# Editing a minibinder against an LprI-like protein

The target was a lysozyme inhibitor LprI-like N-terminal domain-containing protein from Rhodobacterales.

Target sequence: MIRYAFLALTLAGPAAAQDLAFSPEATETCLARDGADCIGRSADACMEETSGGSSTPVMGACFEKELSWWDDRLNTVYGKAMEAAKTADAAEGERPLTEQKALREMQRAWIAFRDAKCDWETVQWGGGTGAGPARLACLMQETGAQTRVLERRLEAR

Starting binder sequence: MSEEIRRKVEELEERMKGMNPLQVMRLYFRFKKLLQREEDSPDGDEEKIEEYQALISAIHRYFRNQ

In silico complex, binder last:
């Protein structure tokens, strides 16, 4: 029986692609202080701290990591906002436009708007090298902004 | 576009000649963030908005001419 741990498949992986120095801490700390310009701070730190962070693939990967973090956060707050809407609608009685319906329709329209806006941003590059990272940064910014809109509205209830 | 904004665009274009493309991309993201802040402000400065849009356009031209 071979005792060694499959040296060809050590799972150490390519250092640059699998060793992104991403942490949401810079964004979380900024949000905890009710700071301005919090969106993108973790992606920026990722690019500063990752080997090869000035390269196009690393820039895109760092933006995608923070985008994914905001997307998870958005899904969480949307679920909480929907539960609050259900409670409020139950208290209001029947009406043509419920809070649940309005919230759902707003979020669907927002997804369409975000995608169209970021497509429009991307075409400004005319096929240039920065188009990929620029698209991901646009999605990150828009998704973070919408997340904060919903969070602030939920907090104000 | 004001004469002051035109001067700033020309100064940026000259500075970008000495920058690598990734440094120019970092400037792009900085100007996008500044533009977003002004656009989101209830009392946002229209002249700053025009300035940031012009600087962003200069960066797009830089990459289109590569």
């Amino acid at each position: 029986m071979i005792r060694y741990a499959f040296l060809a498949l050590t799972l150490a992986g390519p250092a640059a692609a699998q060793d992104l120095a991403f942490s949401p801490e810079a964004t979380e700390t900024c949000l905890a202080r009710d700071g301005a310009d919090c969106i993108g701070r973790s992606a920026d730190a990722c690019m500063e701290e990752t080997s090869g962070g000035s390269s196009t693939p690393v820039m895109g990967a760092c933006f995608e990591k923070e985008l994914s973090w905001w997307d998870d956060r958005l899904n969480t707050v949307y679920g909480k906002a929907m539960e609050a809407a259900k409670t409020a609608d139950a208290a209001e009685g029947e009406r043509p436009l419920t809070e649940q319906k309005a919230l759902r329709e707003m979020q669907r329209a927002w997804i369409a708007f975000r995608d169209a806006k970021c497509d429009w941003e991307t075409v400004q590059w005319g096929g240039g090298t920065g188009a990929g990272p620029a698209r991901l940064a646009c999605l990150m910014q828009e998704t973070g902004a919408q997340t904060r809109v919903l969070e602030r509205r939920l907090e104000a209830r | 576009m004001s004469e002051e904004i035109r001067r700033k665009v020309e100064e940026l274009e000259e500075r970008m000649k000495g920058m690598n493309p990734l440094q120019v991309m970092r400037l792009y993201f900085r100007f996008k963030k500044l533009l977003q802040r002004e656009e989101d402000s209830p009392d946002g400065d229209e002249e700053k908005i025009e300035e940031y849009q012009a600087l962003i356009s200069a960066i797009h031209r830089y990459f289109r001419n590569q």

Every structure described here, and every gain, loss or neutral effect, was computed rather than measured.

1. Changing histidine 60 to arginine, in the binder's third helix, gave a variant predicted to bind better. His60 had rested against the target's Gln124 and Trp125. Arg60 kept that packing and added a hydrogen bond to Gln124, plausibly because its long chain could lie along both residues while its tip donated the bond. Elsewhere, binder Asn20 and Met25 picked up target Ser54 and Ala134, respectively, while binder Lys33 lost touch with target Asp37. This variant became the parent.

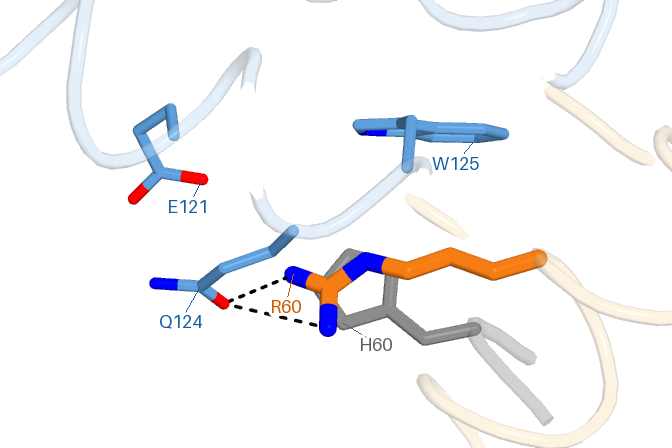
Histidine 60 to arginine near target Glu121, Gln124 and Trp125, with the old side chain gray, the new one orange and target residues blue. The close-ups each come from a single predicted structure, whose polar contacts are dashed; the description keeps to bonds found in a majority of the models.

2. With arginine 26 changed to alanine in the second helix, the variant underperformed in silico. Arg26 had leaned on target Glu48 and formed a salt bridge with it. The variant could not be placed reliably on the target, but alanine has neither the charge nor the reach for such a pairing, which probably explains the loss. The parent was retained.

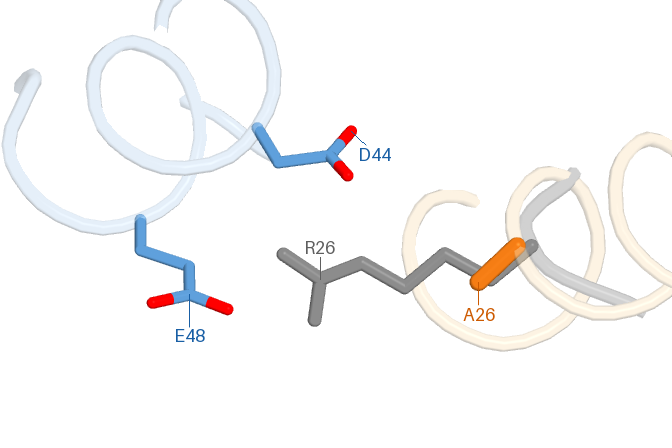
Arginine 26 to alanine, with target Asp44 and Glu48.

3. The edit of tyrosine 28 to arginine, also in the second helix, was predicted to make binding far worse. Tyr28 had hydrogen-bonded to target Glu121 and lain against target Trp125. No dependable model of the new complex emerged. Although arginine can pair with glutamate, the result suggested that this site needed the rigid aromatic ring, which both packs and holds a hydroxyl in position. Tyr28 stayed.

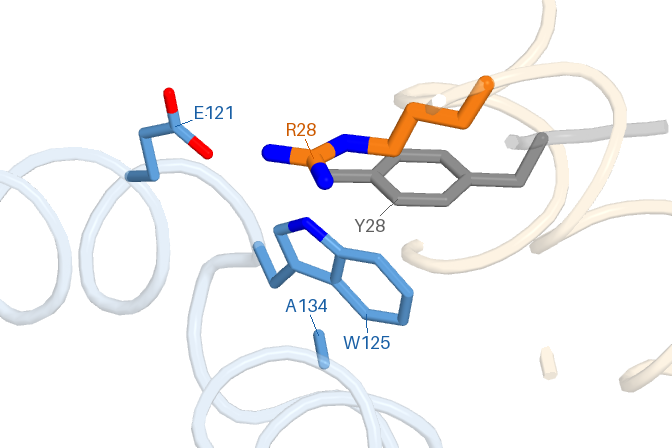
Tyrosine 28 to arginine, with target Glu121, Trp125 and Ala134.

4. Changing leucine 22 to tryptophan, early in the second helix, produced a variant that underperformed in silico. Leu22 had nestled against target Met47, Ser54 and Met59. Trp22 kept the methionines but traded Ser54 for Asp44 and Glu48. Binder Tyr28 gained a hydrogen bond to target Trp125, while binder Arg26 stopped packing against Glu48. The bulky ring may have crowded the acidic patch used by Arg26. The edit was dropped.

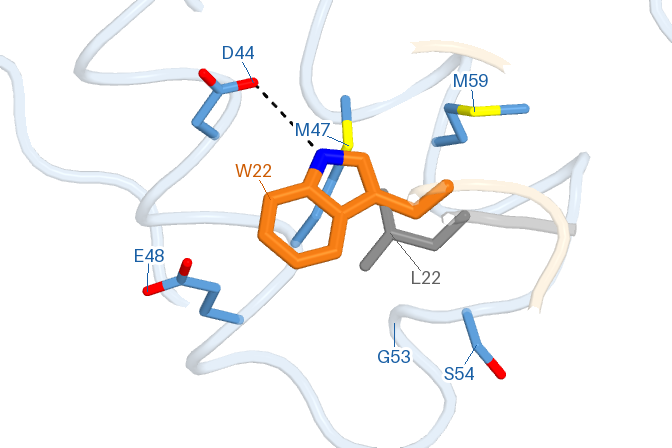
Leucine 22 to tryptophan, with target Asp44, Met47, Glu48, Ser54 and Met59.

5. The variant changing arginine 60 to asparagine was predicted to bind far worse than the parent. Its placement was too uncertain to read contacts from. Asparagine can donate hydrogen bonds, but it was probably too short to bond with target Gln124 while also covering target Trp125, as Arg60 had. The parent kept its arginine.

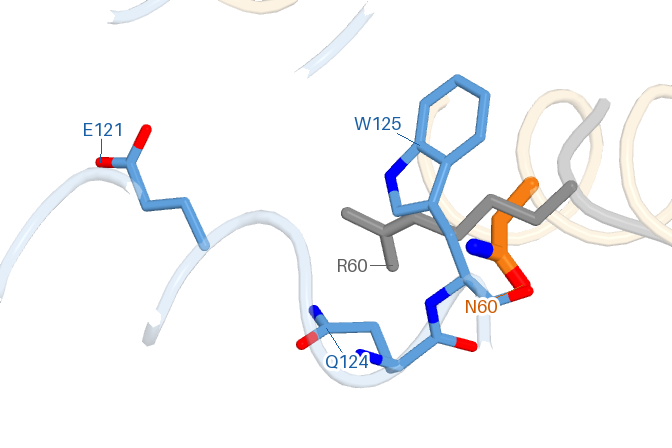
Arginine 60 to asparagine, with target Glu121, Gln124 and Trp125.

6. Changing arginine 60 to threonine also underperformed in silico, though less severely. Again, the model gave no trustworthy binding arrangement. A short, branched side chain would be expected to fall short of target Gln124 and Trp125, but nothing structural showed why it fared better than asparagine. It was not carried forward.

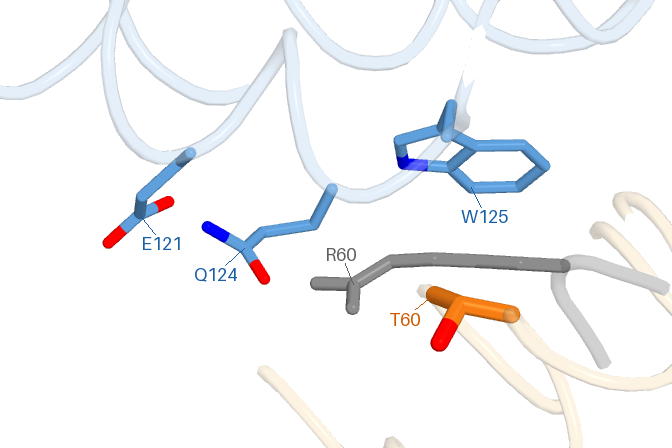
Arginine 60 to threonine, with target Glu121, Gln124 and Trp125.

7. After the edit of arginine 26 to tyrosine, the binder was predicted to bind far worse. The position of the variant on the target remained unresolved. Like alanine, tyrosine could not replace the salt bridge to target Glu48, which suggested that positive charge mattered here more than size. An awkward fit of the ring might have added to the cost. Arg26 remained.

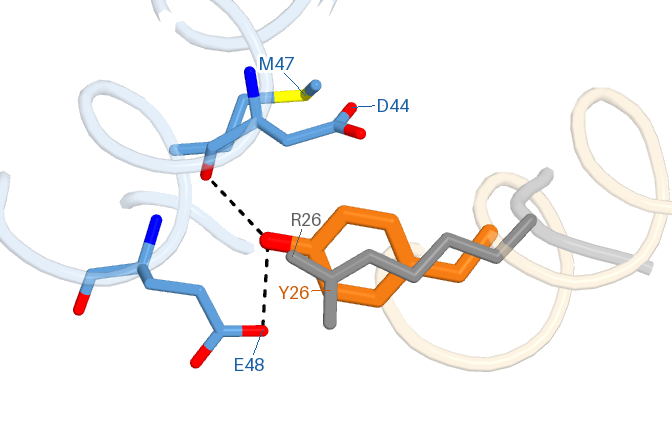
Arginine 26 to tyrosine, with target Asp44, Met47 and Glu48.

8. Changing methionine 25 to leucine, in the second helix, led to worse predicted binding. Met25 had sat among the target's Met59, Trp125 and Ala134, and the variant yielded no reliable complex for comparison. Leucine is also hydrophobic, but it is shorter and branched, so it may have filled this pocket less well. The parent was unchanged.

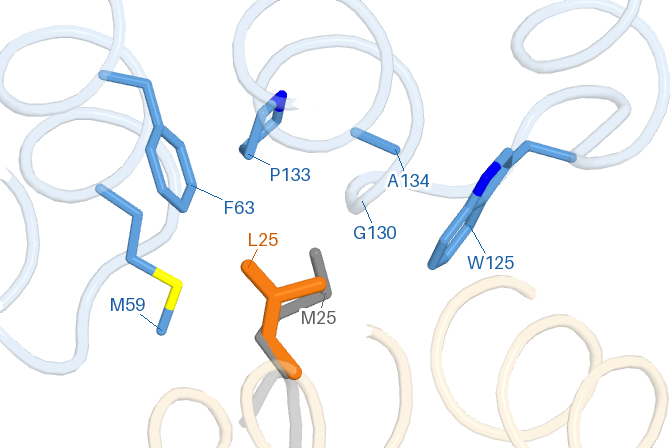
Methionine 25 to leucine, with target Met59, Phe63, Trp125, Pro133 and Ala134.

9. The variant changing methionine 25 to phenylalanine outperformed the parent in silico. Phe25 kept the methionine's partners and also reached target Phe63 and Pro133. Set beside the leucine result, this suggested a nonpolar pocket with room for a larger, flat side chain. Binder Arg26 gained a salt bridge to target Asp44 while losing its packing against Glu48, and the binder's own Phe63 formed a backbone-to-backbone hydrogen bond with target Thr129. The new parent carried Phe25 and Arg60.

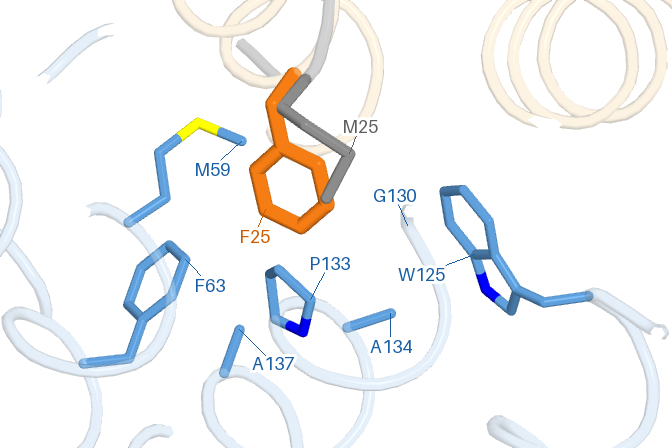
Methionine 25 to phenylalanine, with target Met59, Phe63, Trp125, Pro133 and Ala134.

10. Changing isoleucine 5 to alanine, in the first helix, left predicted binding about the same. Neither side chain made lasting contact with the target, consistent with a position away from the interface. The parent kept Ile5.

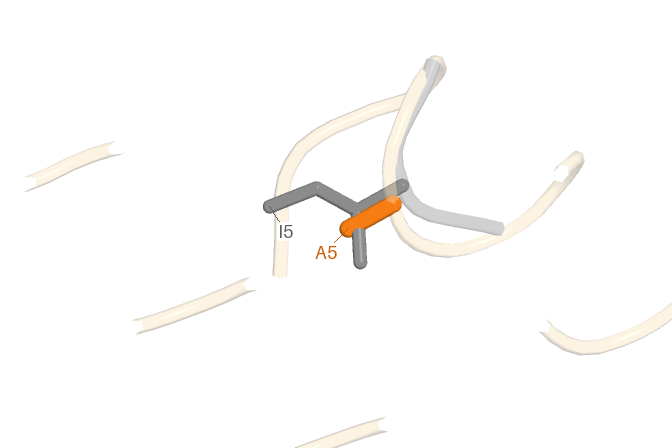
Isoleucine 5 to alanine, with no target residue close enough to be drawn.

11. With phenylalanine 29 changed to leucine in the second helix, the variant was predicted to bind better. In the starting design, Phe29 had touched target Phe63, Ala134 and Ala137, but in the current parent it had no steady partner. Leu29 settled against target Phe63. One possible reading is that, with Phe25 now filling the neighboring pocket, a smaller hydrophobic side chain fitted the remaining space better. Leu29 joined the parent.

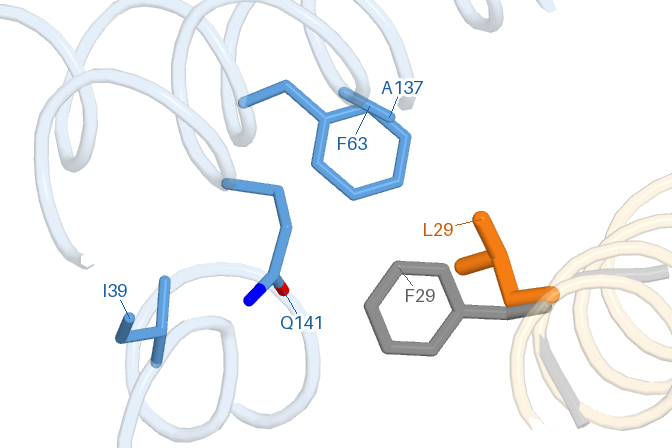
Phenylalanine 29 to leucine, with target Ile39, Phe63, Ala137 and Gln141.

12. The edit of leucine 29 to tryptophan underperformed in silico. Trp29 gave up target Phe63 and lay against target Ala137, Met140 and Gln141 instead, while binder Phe25 also reached Ala137. The wider contact did not help. As with phenylalanine, the ring was perhaps too large for the space beside target Phe63. Leucine was kept.

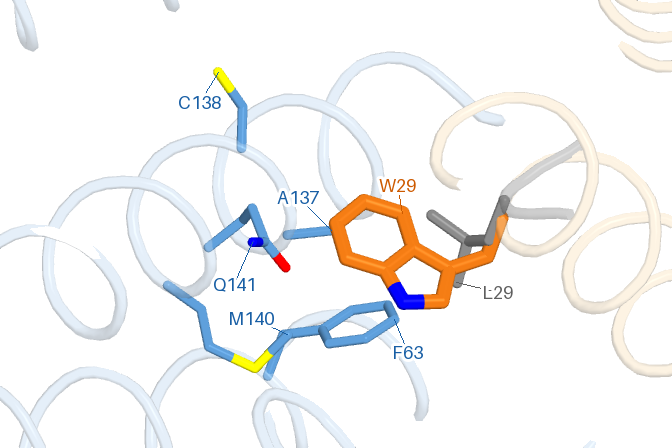
Leucine 29 to tryptophan, with target Phe63, Ala137, Met140 and Gln141.

13. Changing arginine 64 to leucine, late in the third helix, was about neutral in silico. In the parent, Arg64 only grazed target Gln124, Trp125 and Gly128. Leu64 rested on Gly128, and binder Phe63 gained packing against target Thr129. Exchanging a charged side chain for a nonpolar one with so little effect suggested a tolerant position at the interface's edge. The edit was not adopted.

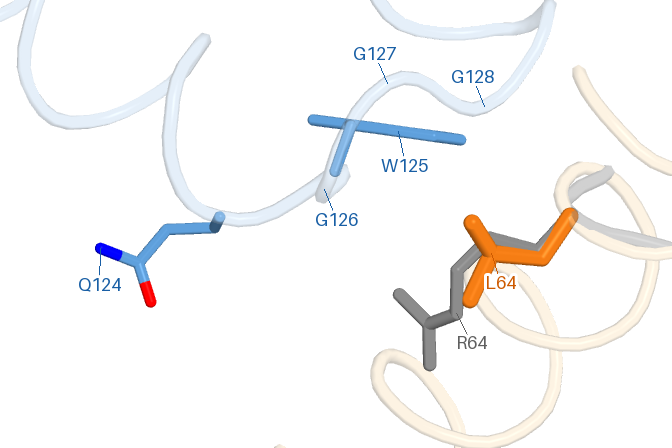
Arginine 64 to leucine, with target Gln124, Trp125 and Gly128.

14. The variant changing arginine 60 to proline was predicted to bind worse. In this parent, Arg60 formed a salt bridge with target Glu121 and lay across Gln124 and Trp125; Pro60 retained only Trp125. The hydrogen bonds from binder Tyr28 to Glu121 and from binder Phe63 to target Thr129 also disappeared. Binder Arg37 paired with target Asp37 and binder Ile59 met Trp125, evidently without compensating. Besides lacking charge and reach, proline may have distorted the helix. Arg60 stayed in place.

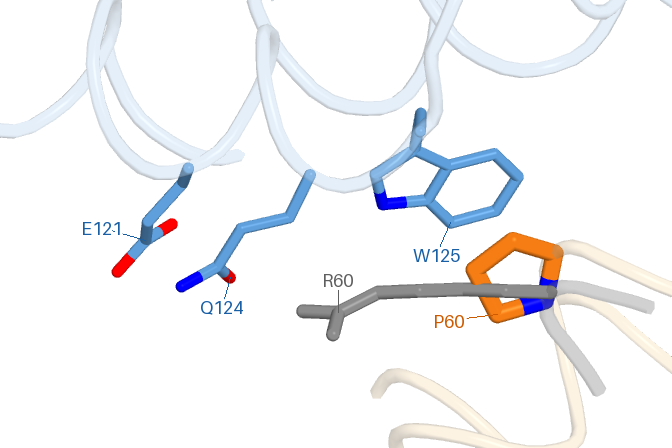
Arginine 60 to proline, with target Glu121, Gln124 and Trp125.

15. Changing leucine 22 to tryptophan, now in the parent carrying Phe25 and Leu29, again underperformed in silico. This time Trp22 kept target Met47, Ser54 and Met59 and added contact with Asp44, a hydrogen bond to Glu48 and a backbone-to-backbone hydrogen bond with Ser54. These contacts did not explain the loss, but two such results pointed to a preference for the smaller side chain. Leu22 was retained.

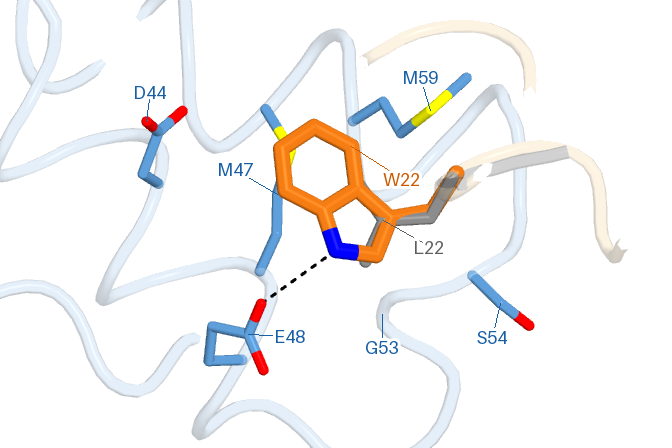
Leucine 22 to tryptophan, with target Asp44, Met47, Glu48, Ser54 and Met59.

16. The edit of leucine 29 to proline was predicted to make binding worse. Pro29 lost target Phe63 and found no stable replacement. Binder Leu22 gained a backbone hydrogen bond with target Ser54, but binder Arg60 lost its salt bridge to target Glu121. Proline cannot donate the backbone hydrogen bond a helix needs, so it probably disturbed the second helix as well as removing useful packing. The parent stood.

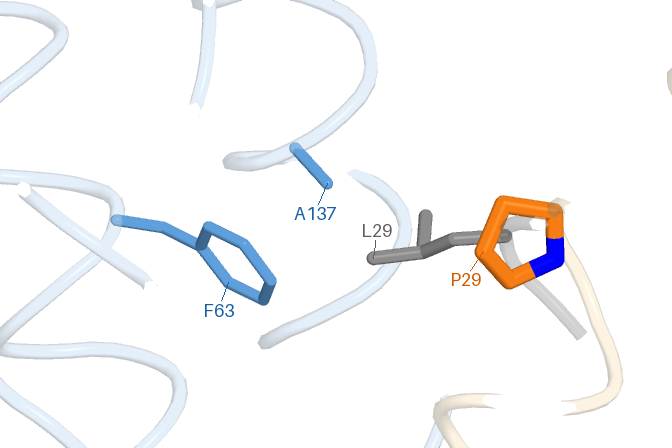
Leucine 29 to proline, with target Phe63 and Ala137.

The best design overall combined histidine 60 to arginine, methionine 25 to phenylalanine and phenylalanine 29 to leucine. It was predicted to bind far better than the starting design, with a confidently modelled interface.

Final binder sequence: MSEEIRRKVEELEERMKGMNPLQVFRLYLRFKKLLQREEDSPDGDEEKIEEYQALISAIRRYFRNQ

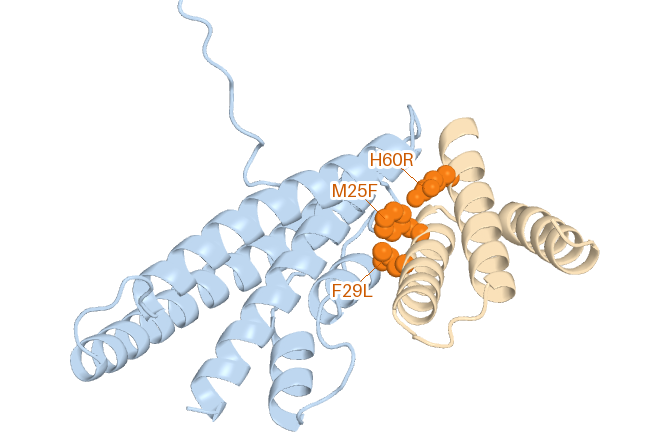
The whole final complex, with the target pale blue, the binder pale orange and side chains that differ from the start as orange spheres.

For this target, the predictions favored hydrophobic side chains of well-matched size along the binder's second helix. Position 25 suited an aromatic ring among target Met59, Phe63, Trp125, Pro133 and Ala134. On either side, leucine suited position 22, against target Met47, Ser54 and Met59, and position 29, against target Phe63.

Around this core, the predictions favored long, positive side chains facing the target's acids: Arg26 toward Asp44 and Glu48, and Arg60 toward Glu121 while lying across Gln124 and Trp125. Binder Tyr28 supplied a ring for Trp125 and a hydroxyl for Glu121. Binder Lys32 and Lys33 paired with target Glu121 and Asp37, respectively, and binder Phe63 met target Thr56, Trp125, Thr129 and Gly130, though these three positions were never varied.

The predictions argued against tryptophan at binder positions 22 and 29, leucine at 25, arginine at 28, uncharged replacements at 26 and 60, and proline at 29 or 60. Positions 5 and 64 tolerated the edits tried, and extra contacts alone did not guarantee better predicted binding.